Q: What is the target, and where does the binder sit on it?

A: It is RelE, the toxin of a bacterial addiction module. The binder, a nanobody, is modelled against its N-terminal strand and the helices that follow. All structures and binding effects here are computed, and none has been checked by experiment.

Q: The target sequence is: MSYRIIPADNFSRELKRLTKKYPSLKEEIKEISNILLNKPKTGTPIGHGCYKVRLSTPDKPGGKSKGFRLITYIVSKKEIIFLLSIYDKSEVSTLKDWEIKLIIKELDNIIV

The starting nanobody is: EVQLVESGGGVVQPGRSLRLSCAASGFTLDDYIMHWVRQAPGKGLEWIGNIINVGVPYYNPSLKSLVTISRDDSTNTLYLQMNSLRAEDTAIYYCARQRHYSGYSYYLNNLGYWGKGTLVTVSS

A model of the two together, with the target as the first chain:
Amino acid sequence: MSYRIIPADNFSRELKRLTKKYPSLKEEIKEISNILLNKPKTGTPIGHGCYKVRLSTPDKPGGKSKGFRLITYIVSKKEIIFLLSIYDKSEVSTLKDWEIKLIIKELDNIIV
Amino acid sequence: EVQLVESGGGVVQPGRSLRLSCAASGFTLDDYIMHWVRQAPGKGLEWIGNIINVGVPYYNPSLKSLVTISRDDSTNTLYLQMNSLRAEDTAIYYCARQRHYSGYSYYLNNLGYWGKGTLVTVSS
């Protein structure tokens, strides 16, 4: 059984913005994507089937505690890992619970 | 006006390779997540993969070794490279654009625009 990764539109837009500032983040996303395919529930659970993954890149000093956060949503029954959001910790504290619930509600309708 | 036009389909022999094109107009490919989807005769839709704004592709794990998705931003064209084609790869191949969310919404992930498709027939 193999998981597939489905990036959300918000994740893709934010990643594009962040990689302009921190070019090596693109490679970090490729690496964590491979890790997630082997261990989907990587990171800290934050409820609703979502996980928070801490990332860092050489382009942004301060280690993982001051780097980036990747929010995932795991739908085990469909073997899908959604990449919901990525943010720079220094710009954004975290997604609010209601924002996560809203995203998940719409993602449950993904057909393909 | 948004348009997606697939091309490059046709009859090919088993074991051969084929590259499909999807010419996009009315938007730039690096602003959207783009997908390839196929439908074999009498079957449902099968997701092949996508490519996100920064150009990173993600694939259906059952097809990952057989396909490559790429994009040429200078010609605004999306590509699907298929290798070692088999009879079971006979299908109509579609490119599709994923919808953007609104400024107050993170949740719209539906494929909003589809091309007409291009038929690939793998036959001797």

Numbering runs sequentially along each chain, not by an antibody scheme, and the template is the best design so far. What does p.Val54Asp do in CDR2?

A: Binder Val54 rests against target Leu15 and Lys16, with a backbone hydrogen bond to Lys26. The mutant is a far poorer predicted binder and has no reliable pose. Despite the nearby lysines, burying a carboxylate beside a leucine is probably costly.

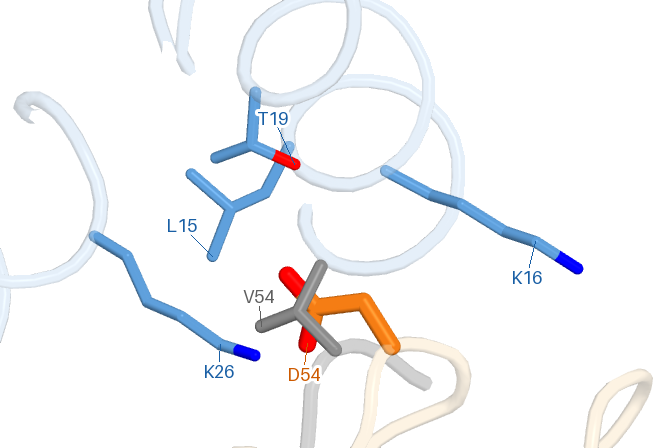
The p.Val54Asp change, with the old side chain gray, the new one orange, and target Leu15, Lys16, Thr19 and Lys26 blue. Throughout, dashed lines are the polar contacts of just the one model drawn; the text counts only contacts that most of the models share.

Q: What about p.Val56Glu, in the same loop?

A: Binder Val56 lies against target Lys26 and Lys30. The modelled interaction gets much weaker, leaving the nanobody's placement uncertain. Lysines have long hydrocarbon stems, and valine may be using those rather than the charged tips.

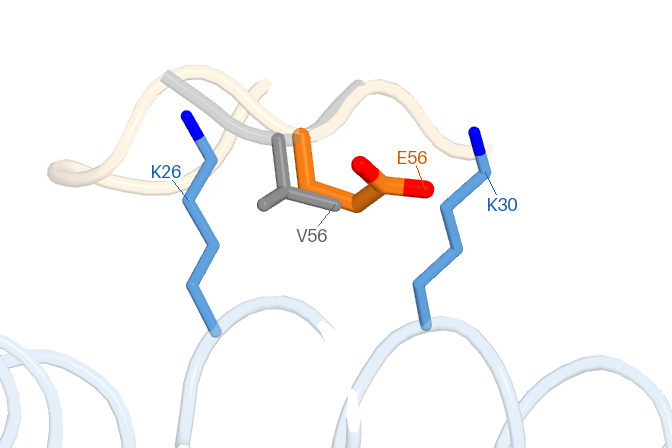
The p.Val56Glu change beside target Lys26 and Lys30.

Q: And p.Tyr59Lys?

A: This CDR2 tyrosine only grazes target Arg4. The mutant comes out far behind in the prediction, with no dependable pose. So slight a contact explains little, though lysine might repel the arginine or support the loop less well.

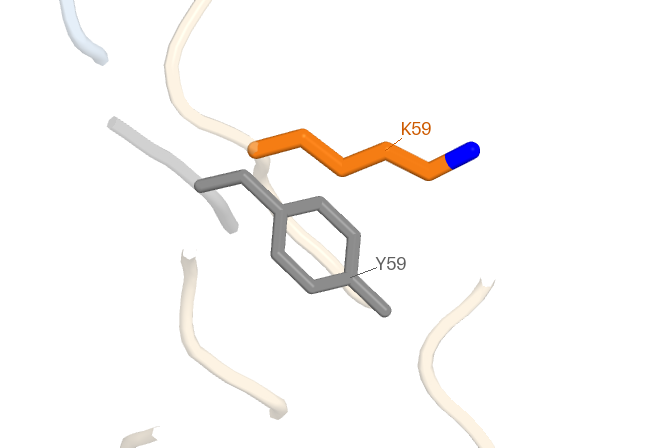
The p.Tyr59Lys change, with no target residue near enough to draw.

Q: How does p.Asn50His fare?

A: Binder Asn50, at the start of CDR2, just brushes target Pro7. Histidine makes a much poorer predicted binder that cannot be placed with confidence. Its ring may not fit the available space.

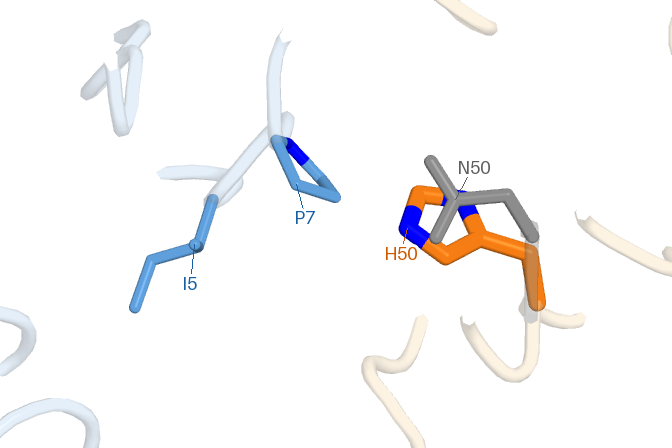
The p.Asn50His change near target Ile5 and Pro7.

Q: And p.Asn50Gly, at the same position?

A: This removes the side chain that skims target Pro7. The modelled interaction becomes far weaker, again without a trustworthy pose. Since larger and smaller residues both lose, asparagine may have a particular role in shaping the binder.

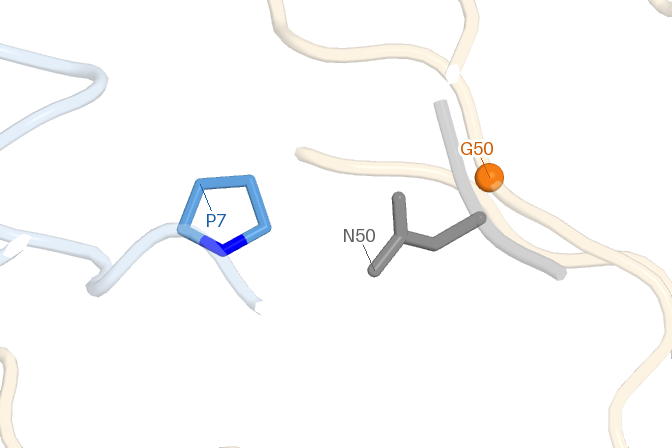
The p.Asn50Gly change near target Pro7.

Q: What happens with p.Val54Leu?

A: The side chain facing target Leu15 and Lys16 stays hydrophobic but gains a carbon and branches farther out. The mutant falls far behind in the prediction, and no convincing pose emerges. Hydrophobicity alone is apparently not enough here.

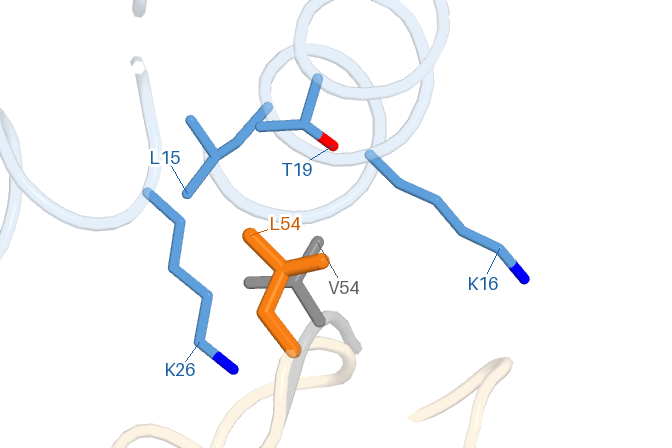
The p.Val54Leu change among target Leu15, Lys16, Thr19 and Lys26.

Q: What about p.Tyr58Phe?

A: Tyr58 in CDR2 lays its ring on target Ile5 and Pro7 and hydrogen-bonds to Ser33. Phenylalanine gives a far poorer predicted binder with no settled placement. Only the hydroxyl is removed, which suggests that its hydrogen bond helps anchor the loop.

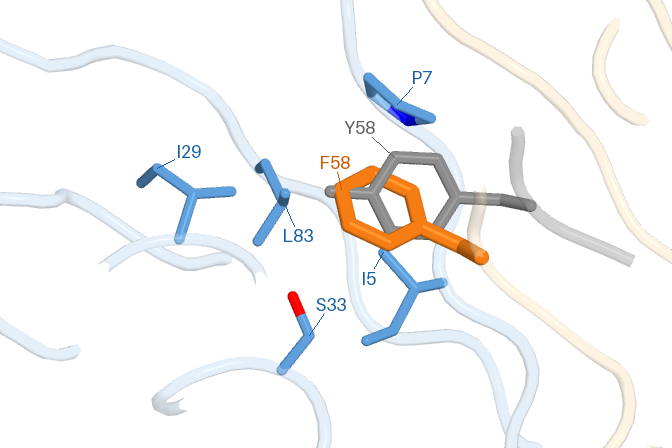
The p.Tyr58Phe change with target Ile5, Pro7, Ile29, Ser33 and Leu83.

Q: In CDR3, what does p.Asn109His do?

A: Binder Asn109 has no lasting contact with the target. The modelled interaction gets stronger, and this mutant becomes the template. Histidine makes no steady contact either, but binder Tyr104 now meets target Leu84. The benefit may be indirect, through how CDR3 is arranged.

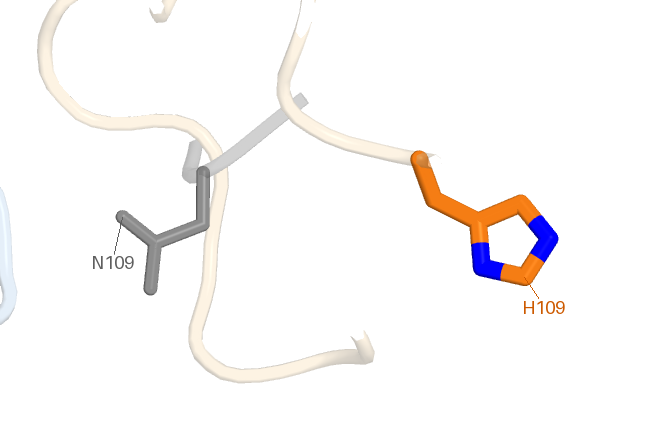
The p.Asn109His change, with no target residue close enough to show.

Q: On that template, how does p.Val54Ser do?

A: A small polar residue replaces the valine against target Leu15 and Lys16. The mutant comes out far behind in the prediction and lacks a reliable pose. Serine probably covers too little of this nonpolar patch.

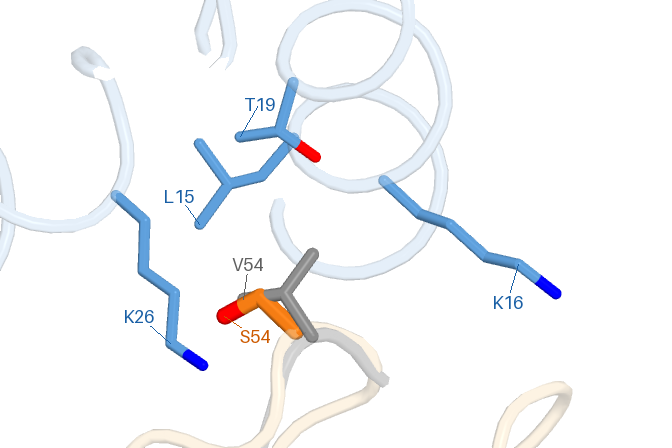
The p.Val54Ser change beside target Leu15, Lys16, Thr19 and Lys26.

Q: And p.Asn53Phe?

A: Asn53 in CDR2 sits against target Ser12 and Lys16, with backbone and side-chain hydrogen bonds to Ser12. The modelled interaction gets much weaker. Phenylalanine touches target Ser12, Arg13 and Lys16 but makes neither bond. Binder Tyr58 gains target Leu83, while binder His100 and Tyr101 lose target Asp9. Added packing seems a poor trade for the polar contacts.

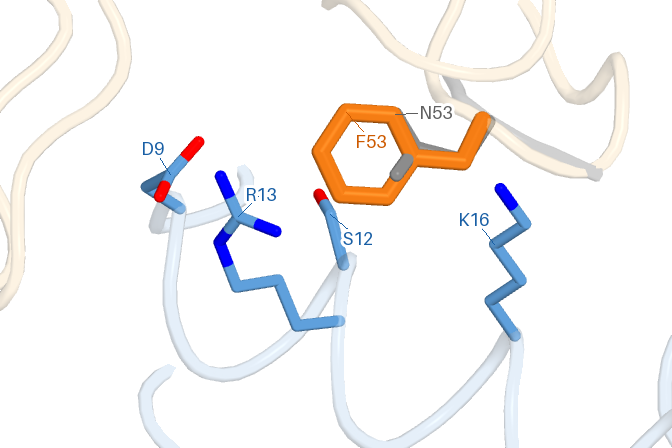
The p.Asn53Phe change with target Asp9, Ser12, Arg13 and Lys16.

Q: What does p.Asp30Ser do in CDR1?

A: Binder Asp30 holds target Lys16 through a salt bridge and a backbone hydrogen bond. The result is a poorer predicted binder. Serine keeps only the backbone bond, and binder Ile52 leaves target Ser12, although binder Tyr106 picks up target Phe82. The lost charge pairing may contribute.

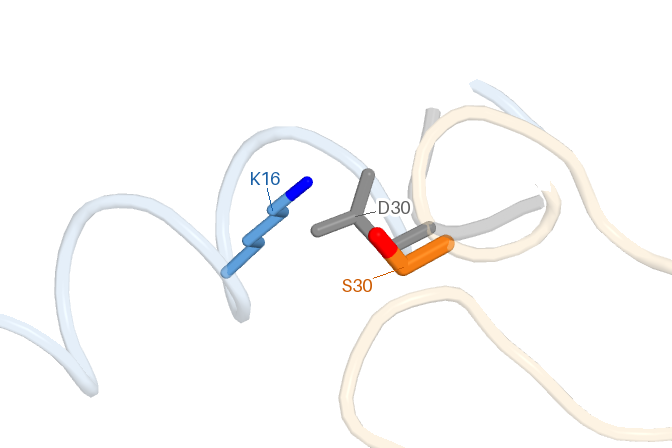
The p.Asp30Ser change next to target Lys16.

Q: How about p.Gln98Met?

A: Gln98 in CDR3 lightly touches target Pro7 and Asp9. This mutant comes out behind in the prediction. Methionine finds no stable contact. Binder Ile33 gains target Pro7, but binder His100 and Tyr101 let go of target Asp9, and binder Tyr104 of target Ala8. Glutamine's polar amide may help position the loop.

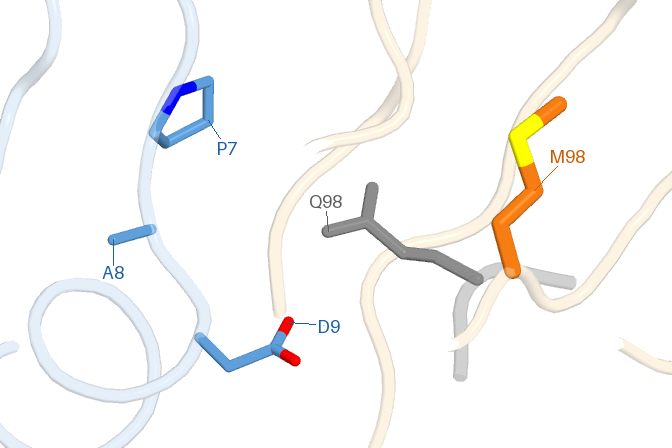
The p.Gln98Met change near target Pro7, Ala8 and Asp9.

Q: And p.Val54Ile?

A: Isoleucine keeps valine's branching and adds one carbon at the contact with target Leu15 and Lys16. It makes a much poorer predicted binder. The backbone bond to target Lys26 survives, and packing extends to that lysine. Binder Ile33 and Tyr107 gain target Pro7 and Ile110 respectively, while binder Ile52 loses target Ser12. These contacts do not explain so large a drop, though all the substitutions here point to a close fit for valine.

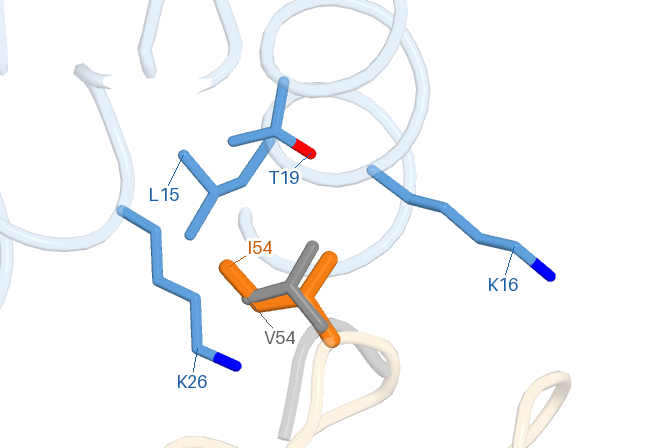
The p.Val54Ile change among target Leu15, Lys16, Thr19 and Lys26.

Q: What comes of p.Tyr107Pro?

A: Tyr107 in CDR3 hydrogen-bonds to target Arg4 and leans on Arg4 and Ile6. The mutant comes out ahead in the prediction, so proline joins His109 in the template. It retains only the contact with target Ile6. The contacts alone do not account for the gain, but proline restricts the backbone and may steady a useful loop shape.

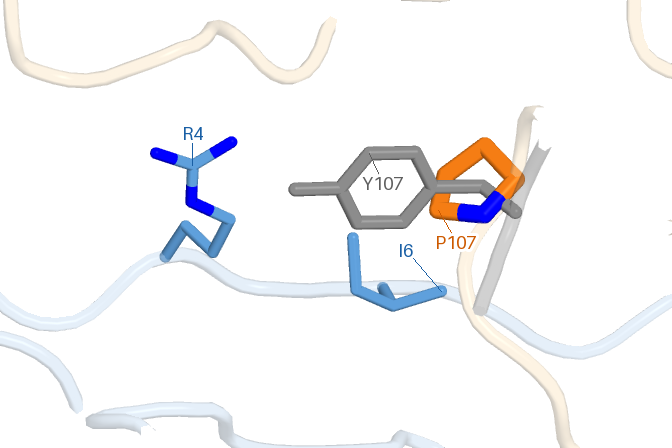
The p.Tyr107Pro change beside target Arg4 and Ile6.

Q: And p.Tyr104Gly, in the same loop?

A: In this template, binder Tyr104 nestles among target Ala8, Leu84, Ile103, Leu107 and Ile110. The modelled interaction gets far weaker. Glycine holds none of these, and the binder also loses contacts from Ile52, Asn60 and Tyr101 to target Ser12, Arg4 and Arg13 respectively. Removing the ring probably uncovers the hydrophobic patch and loosens the loop.

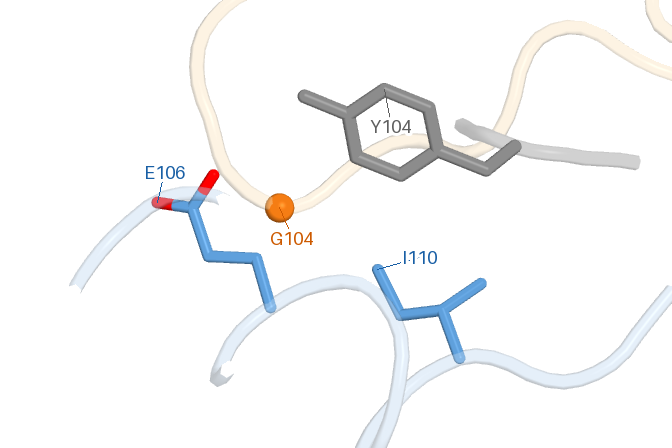
The p.Tyr104Gly change with target Glu106 and Ile110.

Q: What about p.Asn53Gln?

A: This lengthens by one carbon the amide residue that hydrogen-bonds to target Ser12 and touches Lys16. The mutant is a better predicted binder and becomes the template. Glutamine lies against both residues and keeps the side-chain bond to Ser12, though not the backbone one. Binder Asp30 loses its salt bridge to target Lys16, and binder Asn60 its hydrogen bond to target Arg4. The gain is not evident from these contacts; perhaps the longer amide reaches the serine with less strain.

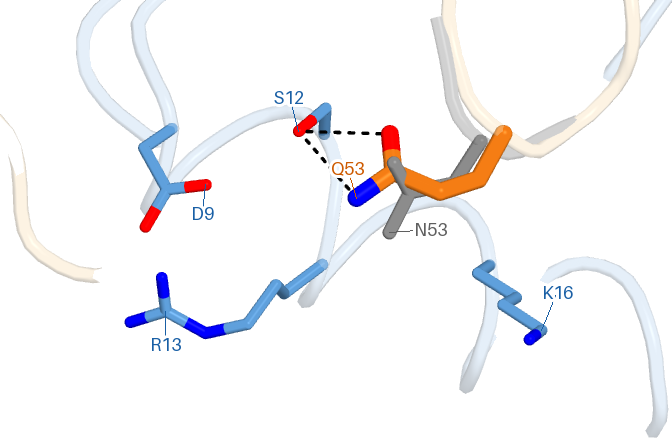
The p.Asn53Gln change with target Asp9, Ser12, Arg13 and Lys16.

Q: How does p.Asp30Glu compare?

A: Binder Asp30 now has just its backbone hydrogen bond to target Lys16. With glutamate, the modelled interaction gets weaker. That bond disappears, and the new residue hardly reaches the lysine. Charge is unchanged, so aspartate's shorter shape seems to matter.

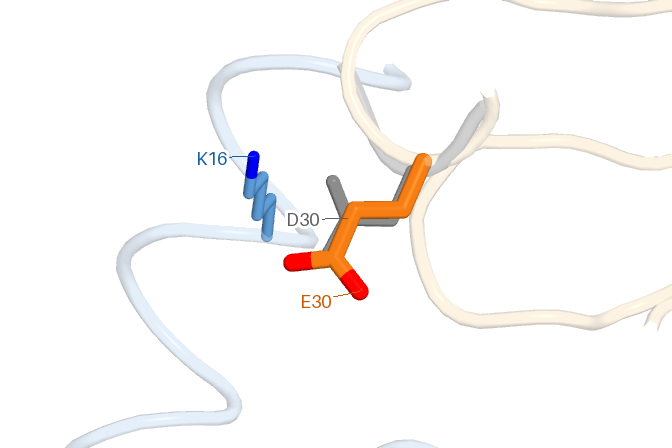
The p.Asp30Glu change next to target Lys16.

Q: What does p.Tyr58Val do?

A: Binder Tyr58 here contacts target Ile5, Pro7, Ser33 and Leu83, still hydrogen-bonding to the serine. The mutant lands far behind in the prediction, with no credible pose. Valine cannot supply that bond and is probably too short to span the surface.

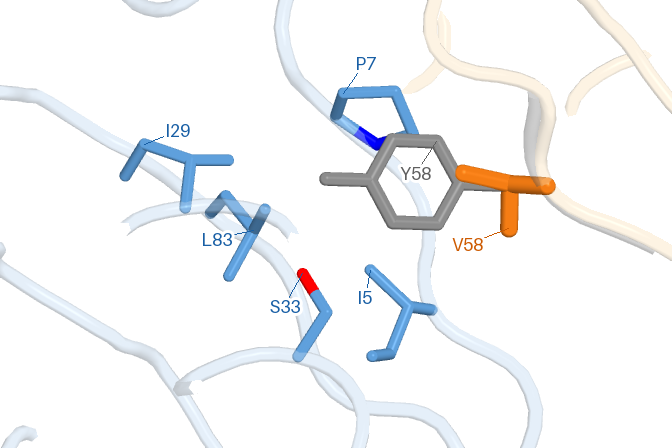
The p.Tyr58Val change with target Ile5, Pro7, Ile29, Ser33 and Leu83.

Q: And p.Tyr58Lys?

A: A flexible, charged chain replaces the ring on those same target residues. This is a far poorer predicted binder, and its position is unresolved. Lysine has length but no flat face, and its charge likely suits this mostly nonpolar patch badly.

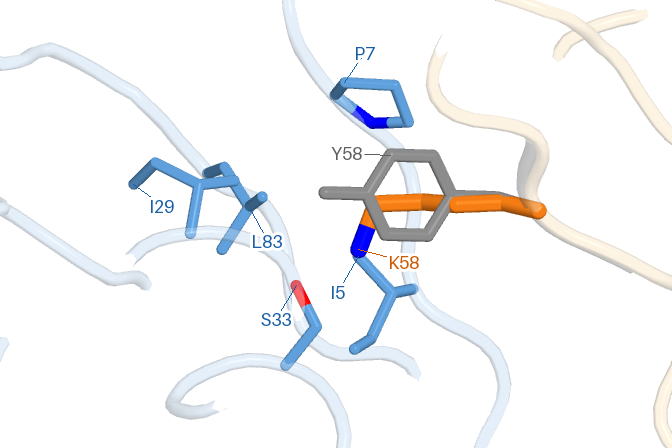
The p.Tyr58Lys change among target Ile5, Pro7, Ile29, Ser33 and Leu83.

Q: Which design is best overall?

A: The one carrying p.Asn53Gln/p.Tyr107Pro/p.Asn109His. It comes out far ahead of the start in the prediction, with a confidently modelled interface.

Its sequence is: EVQLVESGGGVVQPGRSLRLSCAASGFTLDDYIMHWVRQAPGKGLEWIGNIIQVGVPYYNPSLKSLVTISRDDSTNTLYLQMNSLRAEDTAIYYCARQRHYSGYSYPLHNLGYWGKGTLVTVSS

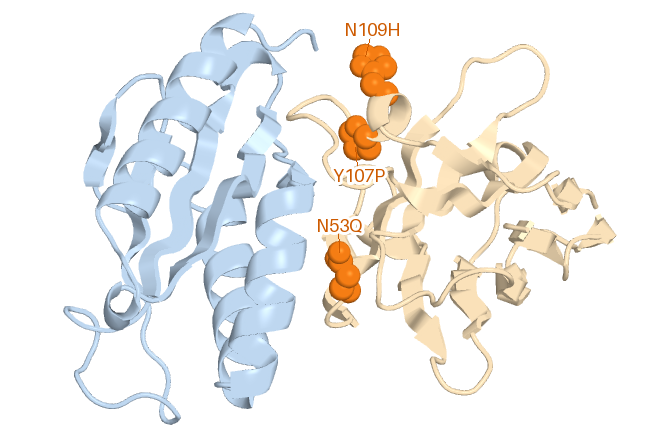
The whole final complex, with the target pale blue, the binder pale orange, and the side chains of p.Asn53Gln/p.Tyr107Pro/p.Asn109His as orange spheres.

Q: What does this target want from a binder?

A: The predictions favor two tyrosine anchors. Binder Tyr58 covers target Ile5, Pro7 and Leu83 and bonds to Ser33, apparently needing its hydroxyl as well as its ring. Binder Tyr104 covers the hydrophobic patch formed by target Ala8, Leu84, Ile103, Leu107 and Ile110.

Along the target's helices, they favor compact valines at binder positions 54 and 56, and an amide at 53, preferably glutamine, that can bond to target Ser12. Aspartate is preferred at binder position 30 beside target Lys16, which also forms a salt bridge with the unvaried binder Asp31. In CDR3, Pro107 and His109 are favored, possibly for their effect on loop shape.

The predictions argue against swapping those valines for acids just because target lysines are nearby, enlarging binder Val54 even by one carbon, or trading the hydrogen-bonding residue at binder position 53 for an aromatic ring. They also favor keeping binder Asn50, Tyr59 and Gln98: these make little contact with the target, yet every replacement tried weakens the modelled interaction.